Side-chain preferences of a nanobody against an L7Ae family protein

The starting design is a 124-residue nanobody, modelled with all three CDR loops and part of its framework against a ribosomal protein L7Ae family protein from Candidatus Cloacimonadota. Every structure and every effect on binding described here is computed, not measured. Numbering runs sequentially along each chain and follows no antibody scheme.

Target: MNPKILTLMQFARKAGKLVSGFNACERAIDKKDIFLLILALDSSERTREKMKKMAANSGISTSVIETGSQAEISSALGLPLTGVFGIKDKNFAGKIMEYWLSDTERRRH

Starting design: QVQLQESGGGLVQAGGSLRLSCAASGRTSGLQFIGWFRQAPGKEREFVATVLWRIDMTVYADFVKGRFTLSRDNAKNMVYLQMNSLKPEDTAVYYCGAREVTPKRLSRGGADYWGQGTQVTVSS

Co-folded model of the target and the binder:
């Protein structure tokens, strides 16, 4: 996982702009509070597909990326193990996307 | 379901400018982004600039450093890349790429759809 993305997620959490876990992200998508959804690569395919469908059907459509592992991200954030994270701030979301798009490793597994 | 066509490439001297255009057709309503990537000979394709389609936010690679400006025309489904202060290291084939909100599992990485590319050559 790109450490710059992980650092930005830590800043977003400290700023109160990160939600974690399936149920919290589902509620935040329903409230149209999410600009970027981050799914850990080791989350189940069913979980990832369900979250992607919810993001696609949102009235404020959310960008979706898949990166990192549940343990890697959850541990760095000091959170219970989960594979689903939401970014509630447009500027954090944009900067994360910049690093994700610039990272050639994400293009292959 | 999305087709992309680039235009506007060419030969320009260092310090010069070019404007690239990407025409998108098909079902663009389901896209996360439409943006620009480039590939120099012998190098990996790399991200240049994109618009996050659904939140209308522009994102640039760090090496752009304000030299390039991305804009869009929603009515025409066009995305433009204004490239100023061009350097010889900007020489590459420039590709328009687009990513769906729900990409297929095998379609990992930056984009799901690609244009054929347009050559930009910057001479010293």
């Amino acid at each position: 996982m790109n450490p710059k993305i992980l650092t930005l997620m830590q800043f977003a959490r400290k700023a109160g702009k990160l939600v974690s876990g399936f149920n919290a992200c589902e509620r935040a998508i329903d409230k149209k509070d999410i600009f970027l959804l981050i799914l850990a690569l080791d989350s189940s395919e069913r979980t990832r597909e369900k979250m992607k469908k919810m993001a696609a059907n949102s009235g404020i459509s959310t960008s979706v990326i898949e990166t990192g592992s549940q343990a890697e991200i959850s541990s760095a954030l000091g959170l219970p193990l989960t594979g689903v994270f939401g970014i509630k701030d447009k500027n954090f979301a944009g900067k994360i996307m910049e690093y994700w798009l610039s990272d050639t490793e994400r293009r292959r597994h | 379901q999305v087709q992309l066509q680039e235009s506007g490439g060419g030969l320009v001297q260092a310090g010069g400018s070019l404007r690239l255009s990407c025409a998108a057709s098909g079902r663009t309503s389901g896209l996360q982004f439409i943006g620009w990537f480039r590939q120099a000979p012998g190098k990996e394709r790399e991200f240049v600039a994109t618009v996050l389609w659904r939140i209308d936010m522009t994102v640039y690679a760090d090496f752009v450093k304000g030299r390039f400006t991305l804009s869009r025309d929603n009515a025409k489904n066009m995305v433009y890349l204004q490239m100023n202060s061009l350097k010889p290291e900007d020489t590459a084939v420039y590709y328009c790429g687009a990513r769906e909100v729900t990409p297929k599992r095998l379609s990992r990485g930056g984009a799901d759809y690609w244009g054929q590319g347009t050559q930009v050559t910057v001479s010293s």

CDR2 and neighbouring binder residues lie along the target helix bearing K90, G94, M97 and L101. CDR1 meets the target strand at S63 and V64, while CDR3 reaches target K52, A56 and W100. Each round is compared with the reference, the best design so far.

Round 1 makes the edit Q32D in CDR1, where the glutamine rests on target S63 and hydrogen-bonds to the backbone of V64. The variant probably binds about as strongly as the reference and is not kept. The aspartate hydrogen-bonds to S63 instead, so a shorter polar side chain seems to serve equally well.

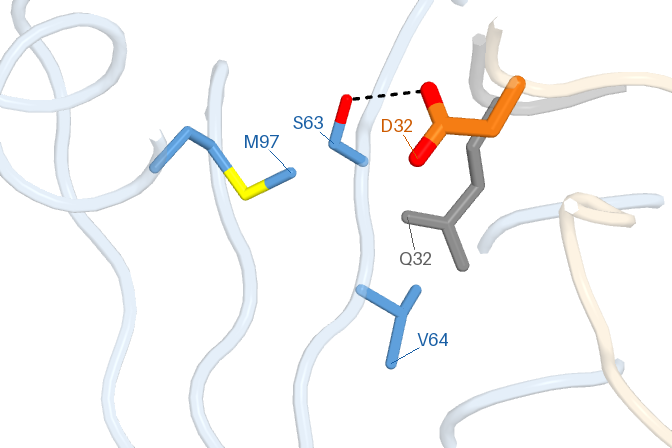
Q32D beside target S63, V64 and M97, with the old side chain gray, the new one orange and the target's residues blue. These views use one predicted model apiece and draw its polar contacts as dashes; only those that persist from model to model count as bonds in the text.

Round 2 pairs R54K in CDR2 with V101H in CDR3. The arginine hydrogen-bonds to the backbone of target A56 and leans on S61, and the valine touches A56. Predicted affinity is neither raised nor lowered, and the reference stands. The lysine retains only the S61 contact, while the histidine touches A56 and S61 and hydrogen-bonds to the T62 backbone.

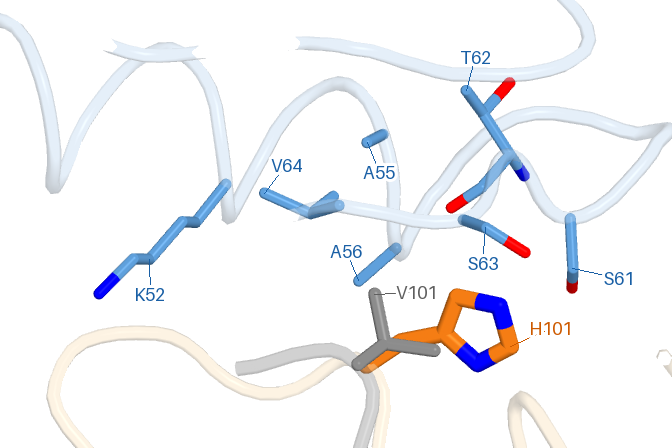
V101H among target K52, A56, S61 and T62.

Round 3 tests D56G, removing a CDR2 aspartate that only grazes target K90. No appreciable change in binding is predicted, and the edit is left behind. The glycine makes no lasting contact, and the acid evidently gained little from the nearby lysine.

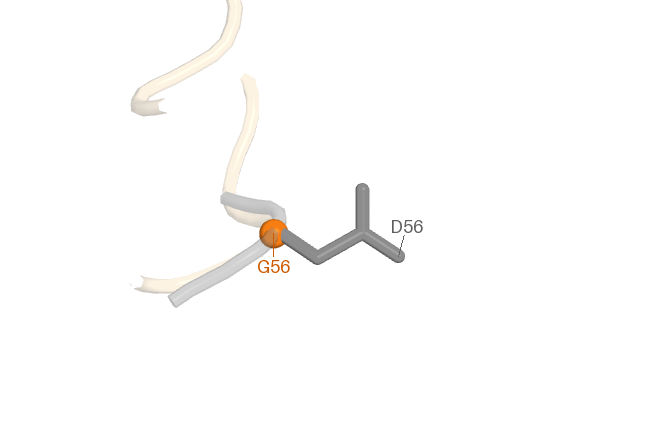
D56G, with no target residue close enough to be drawn.

Round 4 applies R54K alone to the arginine that meets target A56 and S61. Modelling suggests essentially unchanged binding, so the reference remains. The lysine again keeps S61 and loses the hydrogen bond to A56. That bond appears dispensable, which implies that V101H was not offsetting a loss in round 2.

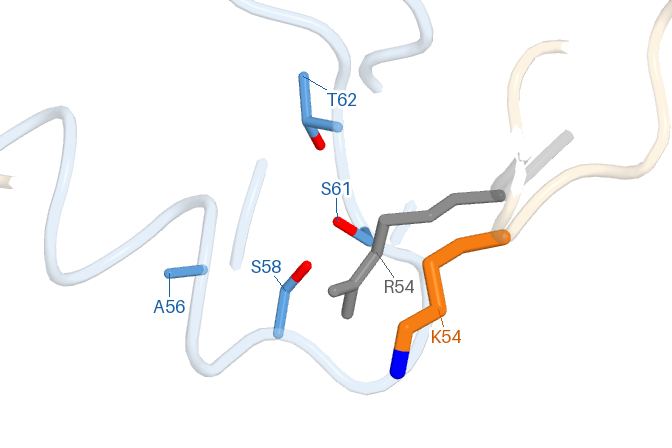
R54K near target A56, S61 and T62.

Round 5 introduces G110Q at a CDR3 glycine that brushes target W100 and L101. With the edit in place, the binder is expected to hold the target much as before, and it is not retained. The glutamine lies against L101 and E105 and hydrogen-bonds to the L101 backbone. Such polar contacts may only replace those already made with water.

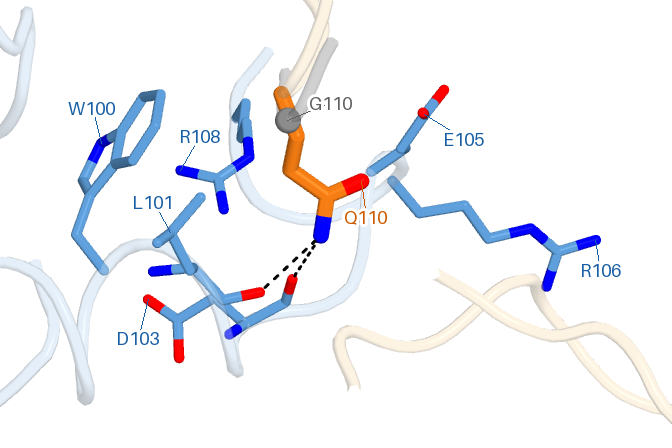
G110Q beside target W100, L101 and E105.

Round 6 combines G110N, at the same glycine, with R108S, at a CDR3 arginine that has no stable partner on the target. Predicted affinity is about the same, and neither edit is kept. The serine finds no partner either, while the asparagine touches and hydrogen-bonds to target R107 and the L101 backbone. Added contacts again bring no evident benefit.

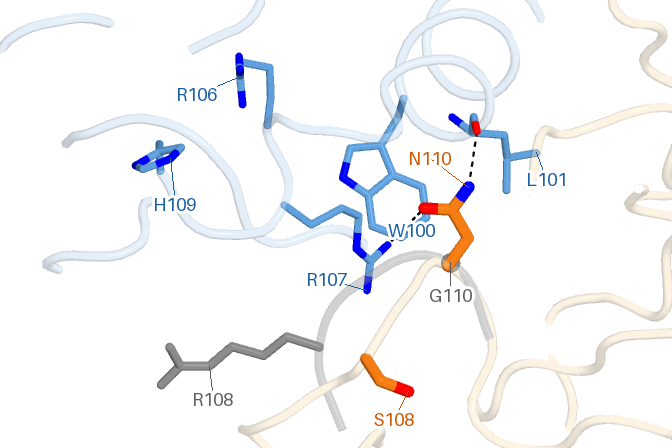
G110N and R108S near target L101, R106 and R107.

Round 7 makes R105H at another CDR3 arginine without a lasting target contact. The variant probably binds as strongly as the reference, which stays. The histidine is also unengaged, consistent with a position that contributes little.

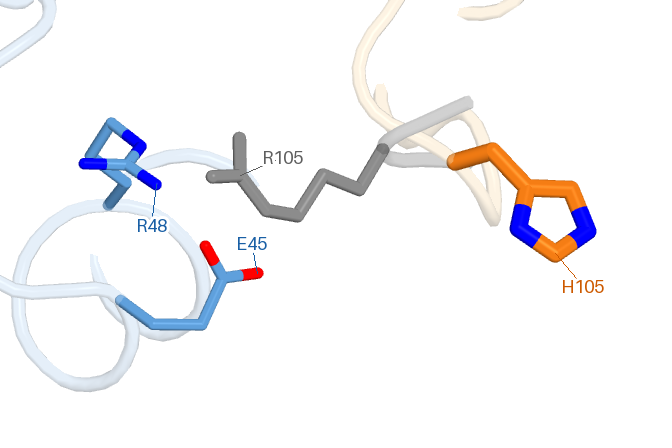
R105H near target E45 and R48.

Round 8 brings together R99G and R108K in CDR3. Binder R99 lies against target W100, whereas R108 is unengaged. Predicted affinity is sharply lowered, and the pair is discarded. The variant cannot be placed on the target with confidence, so its contacts are unknown. Because position 108 has already tolerated serine, suspicion falls on R99G, although this round cannot separate the edits.

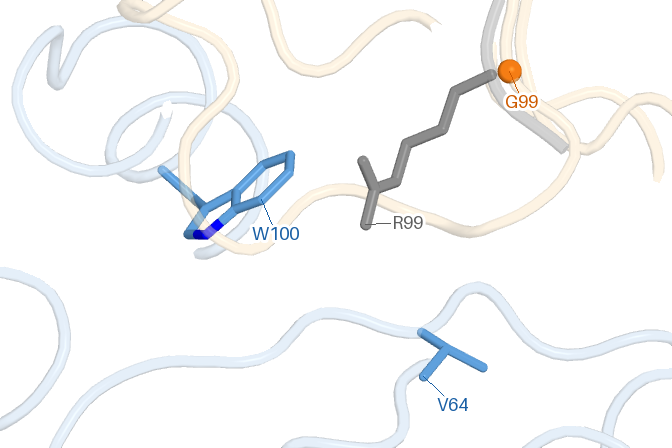
R99G near target V64 and W100, with the variant laid onto the earlier design's pose.

Round 9 tests V59G, where the CDR2 valine sits on target G94 and E98. The computed change in binding is negligible, and the reference holds. The glycine scarcely reaches E98, but binder S29 and R54 gain hydrogen bonds to target S61 and I34 respectively, which may compensate.

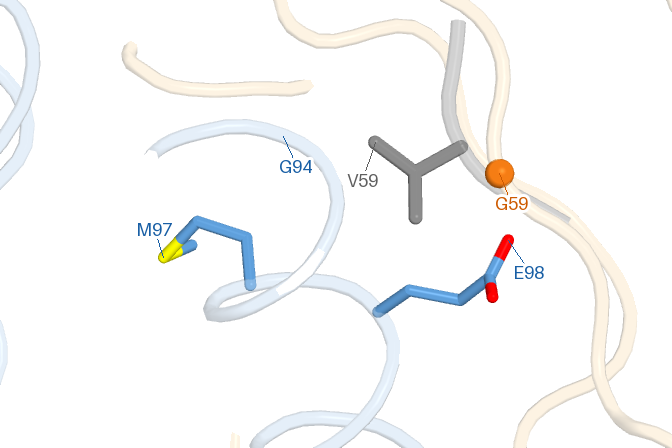
V59G facing target G94, M97 and E98.

Round 10 applies I55S to a CDR2 isoleucine that rests on target F35 and hydrogen-bonds through its backbone to K90. Modelling suggests much the same binding, and the edit is not carried forward. The serine makes only a glancing contact with K90, so this hydrophobic contact seems less important than it looks.

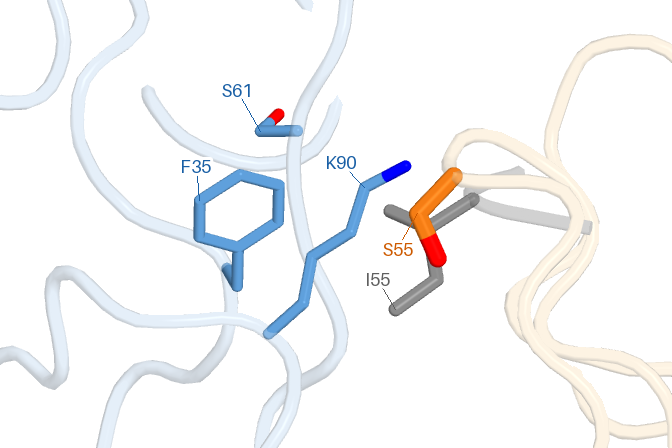
I55S near target F35, S61 and K90.

Round 11 introduces R99Y alone, replacing the arginine that lies against target W100. The binder is now expected to hold the target far more loosely, and the edit is dropped. The tyrosine touches both W100 and L101, so lack of contact is not the explanation. Together with round 8, this suggests a need for arginine itself, perhaps for a cation–π interaction with the tryptophan or to support the shape of CDR3.

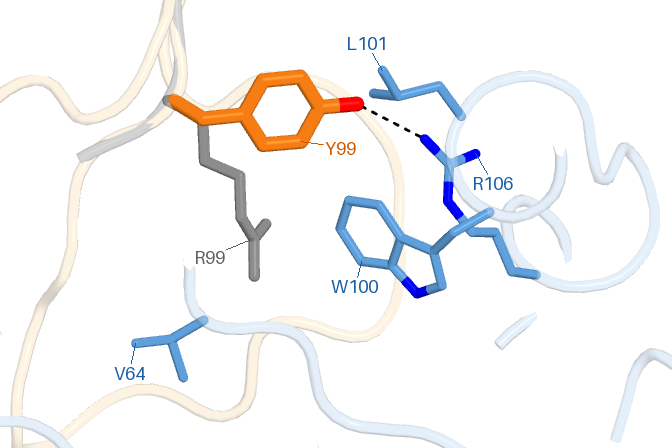
R99Y beside target V64, W100 and L101.

Round 12 makes L52F, where the CDR2 leucine packs against target M97. Predicted affinity is reduced, so the leucine stays. The phenylalanine reaches L101 as well as M97, but its larger, rigid ring may fit less comfortably against the helix.

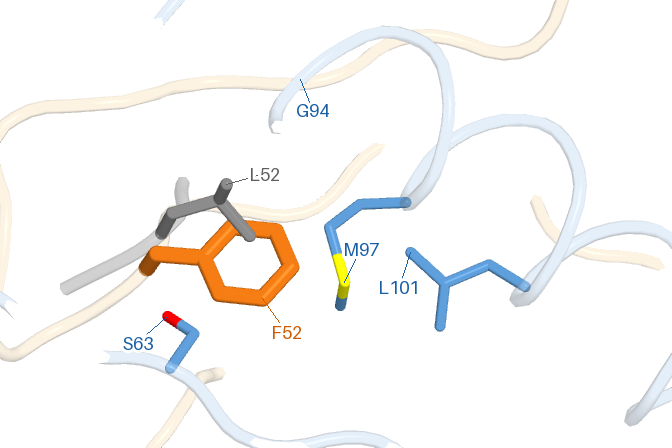
L52F against target M97 and L101.

Round 13 tests Q32R at the glutamine that meets target S63 and the V64 backbone. The variant probably binds much less strongly and is set aside. The arginine touches T62 and S63 and hydrogen-bonds to the T62 backbone, and the whole binder shifts on the target. Since aspartate also gave up the V64 bond without cost, the likelier problem is arginine's length or positive charge.

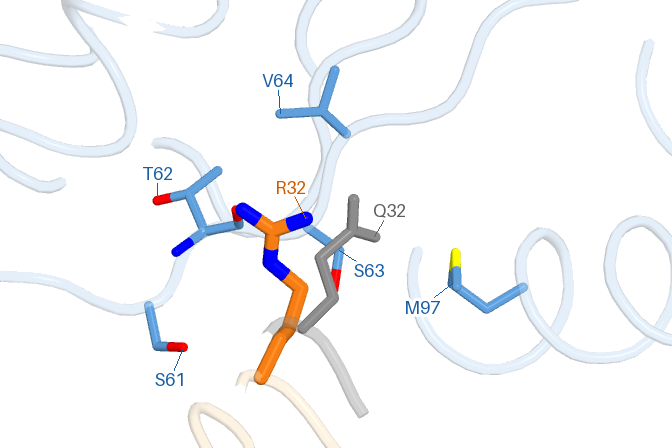
Q32R beside target T62, S63 and V64.

Round 14 reverses the charge of the unengaged CDR3 arginine with R108D. Predicted affinity moves neither up nor down, and the reference is unchanged. The aspartate forms no steady contact, even with target R106 and R107 nearby, suggesting that charge matters little here.

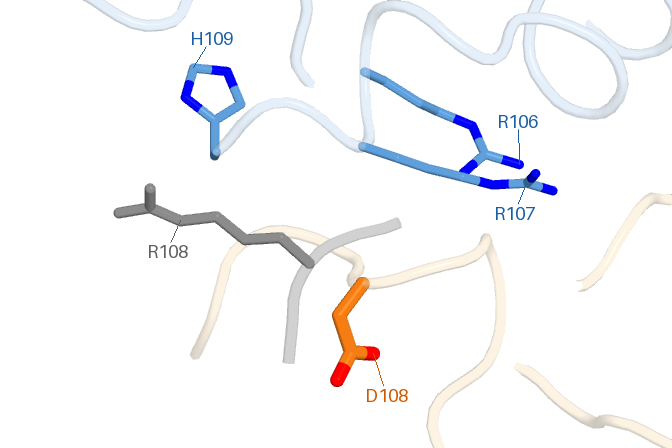
R108D near target R106, R107 and H109.

Round 15 joins F33L in CDR1 with M57Q in CDR2. The phenylalanine rests on target L101, and the methionine on K90 and G94. The computed change is an increase in binding, and this variant becomes the reference. The leucine preserves the L101 contact, and the glutamine hydrogen-bonds to target N91. Binder R54 also gains contact with F35 and hydrogen bonds to the backbones of K32 and I34. A smaller hydrophobe and a polar partner for N91 may let the loops settle better, but neither edit can be credited alone.

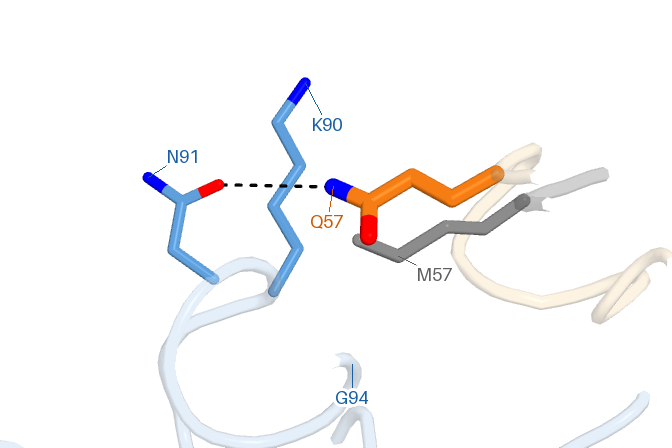
M57Q beside target K90, N91 and G94.

Round 16 adds G109E, at a CDR3 glycine that skims target W100, T104 and E105. Modelling suggests better binding, and the edit joins F33L and M57Q in the reference. The glutamate lies against target R107 and hydrogen-bonds through its backbone to R106. Binder R45 and R108 gain backbone hydrogen bonds to R107 and R106 respectively. An acid plausibly suits the target's arginine-rich end, and replacing glycine may also steady the loop.

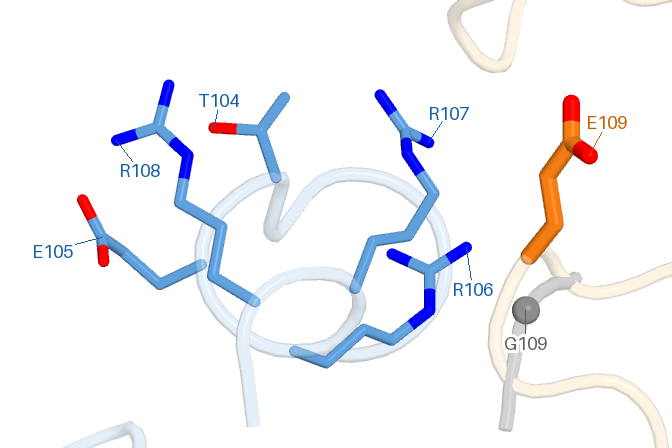
G109E near target E105, R106 and R107.

Round 17 combines L33F, restoring the original ring where leucine touches target L101, with T102P, at a CDR3 threonine that now barely reaches target K52. The resulting binder is expected to hold the target far more loosely, and both edits are dropped. The phenylalanine contacts M97 and L101 and the proline contacts K52, but binder Q57 loses its hydrogen bond to N91, and R54 its bond to K32. The ring may undo the fit gained in round 15, or the proline may distort CDR3; the two effects cannot be separated.

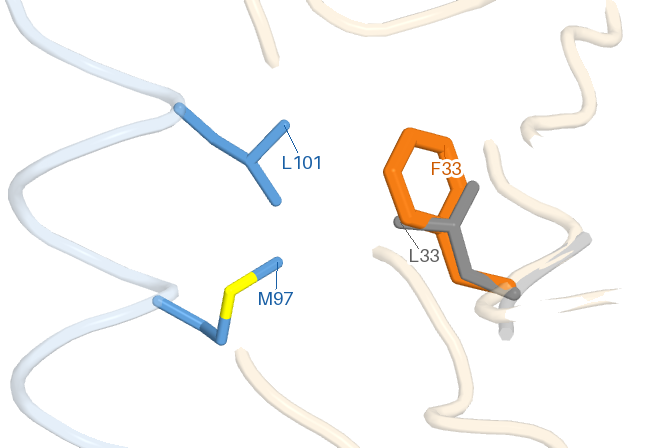
L33F against target M97 and L101.

The best design overall is that of round 16, carrying F33L, M57Q and G109E. Its interface is modelled with confidence, and it is predicted to bind far better than the starting design.

Final design: QVQLQESGGGLVQAGGSLRLSCAASGRTSGLQLIGWFRQAPGKEREFVATVLWRIDQTVYADFVKGRFTLSRDNAKNMVYLQMNSLKPEDTAVYYCGAREVTPKRLSREGADYWGQGTQVTVSS

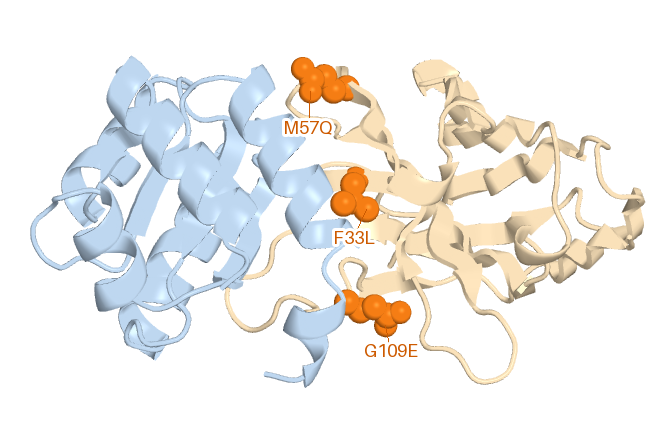
The whole final complex, with the target pale blue, the binder pale orange and the side chains that differ from the start as orange spheres.

Against this target, the predictions favor arginine at binder position 99 against target W100, leucine at 52 against M97, and a modest polar residue, glutamine or aspartate, at 32 beside S63. They also favor leucine at 33 against target L101 together with glutamine at 57 facing N91, and glutamate at 109 beside the target's R106 and R107. Binder positions 54, 55, 56, 59, 101, 105, 108 and 110 tolerate the substitutions tried in the starting design, without predicted gain. The changes to avoid are replacing R99, placing arginine at 32 or phenylalanine at 52, and combining phenylalanine at 33 with proline at 102. Throughout, the predictions favor a suitable size and charge over simply touching more of the target.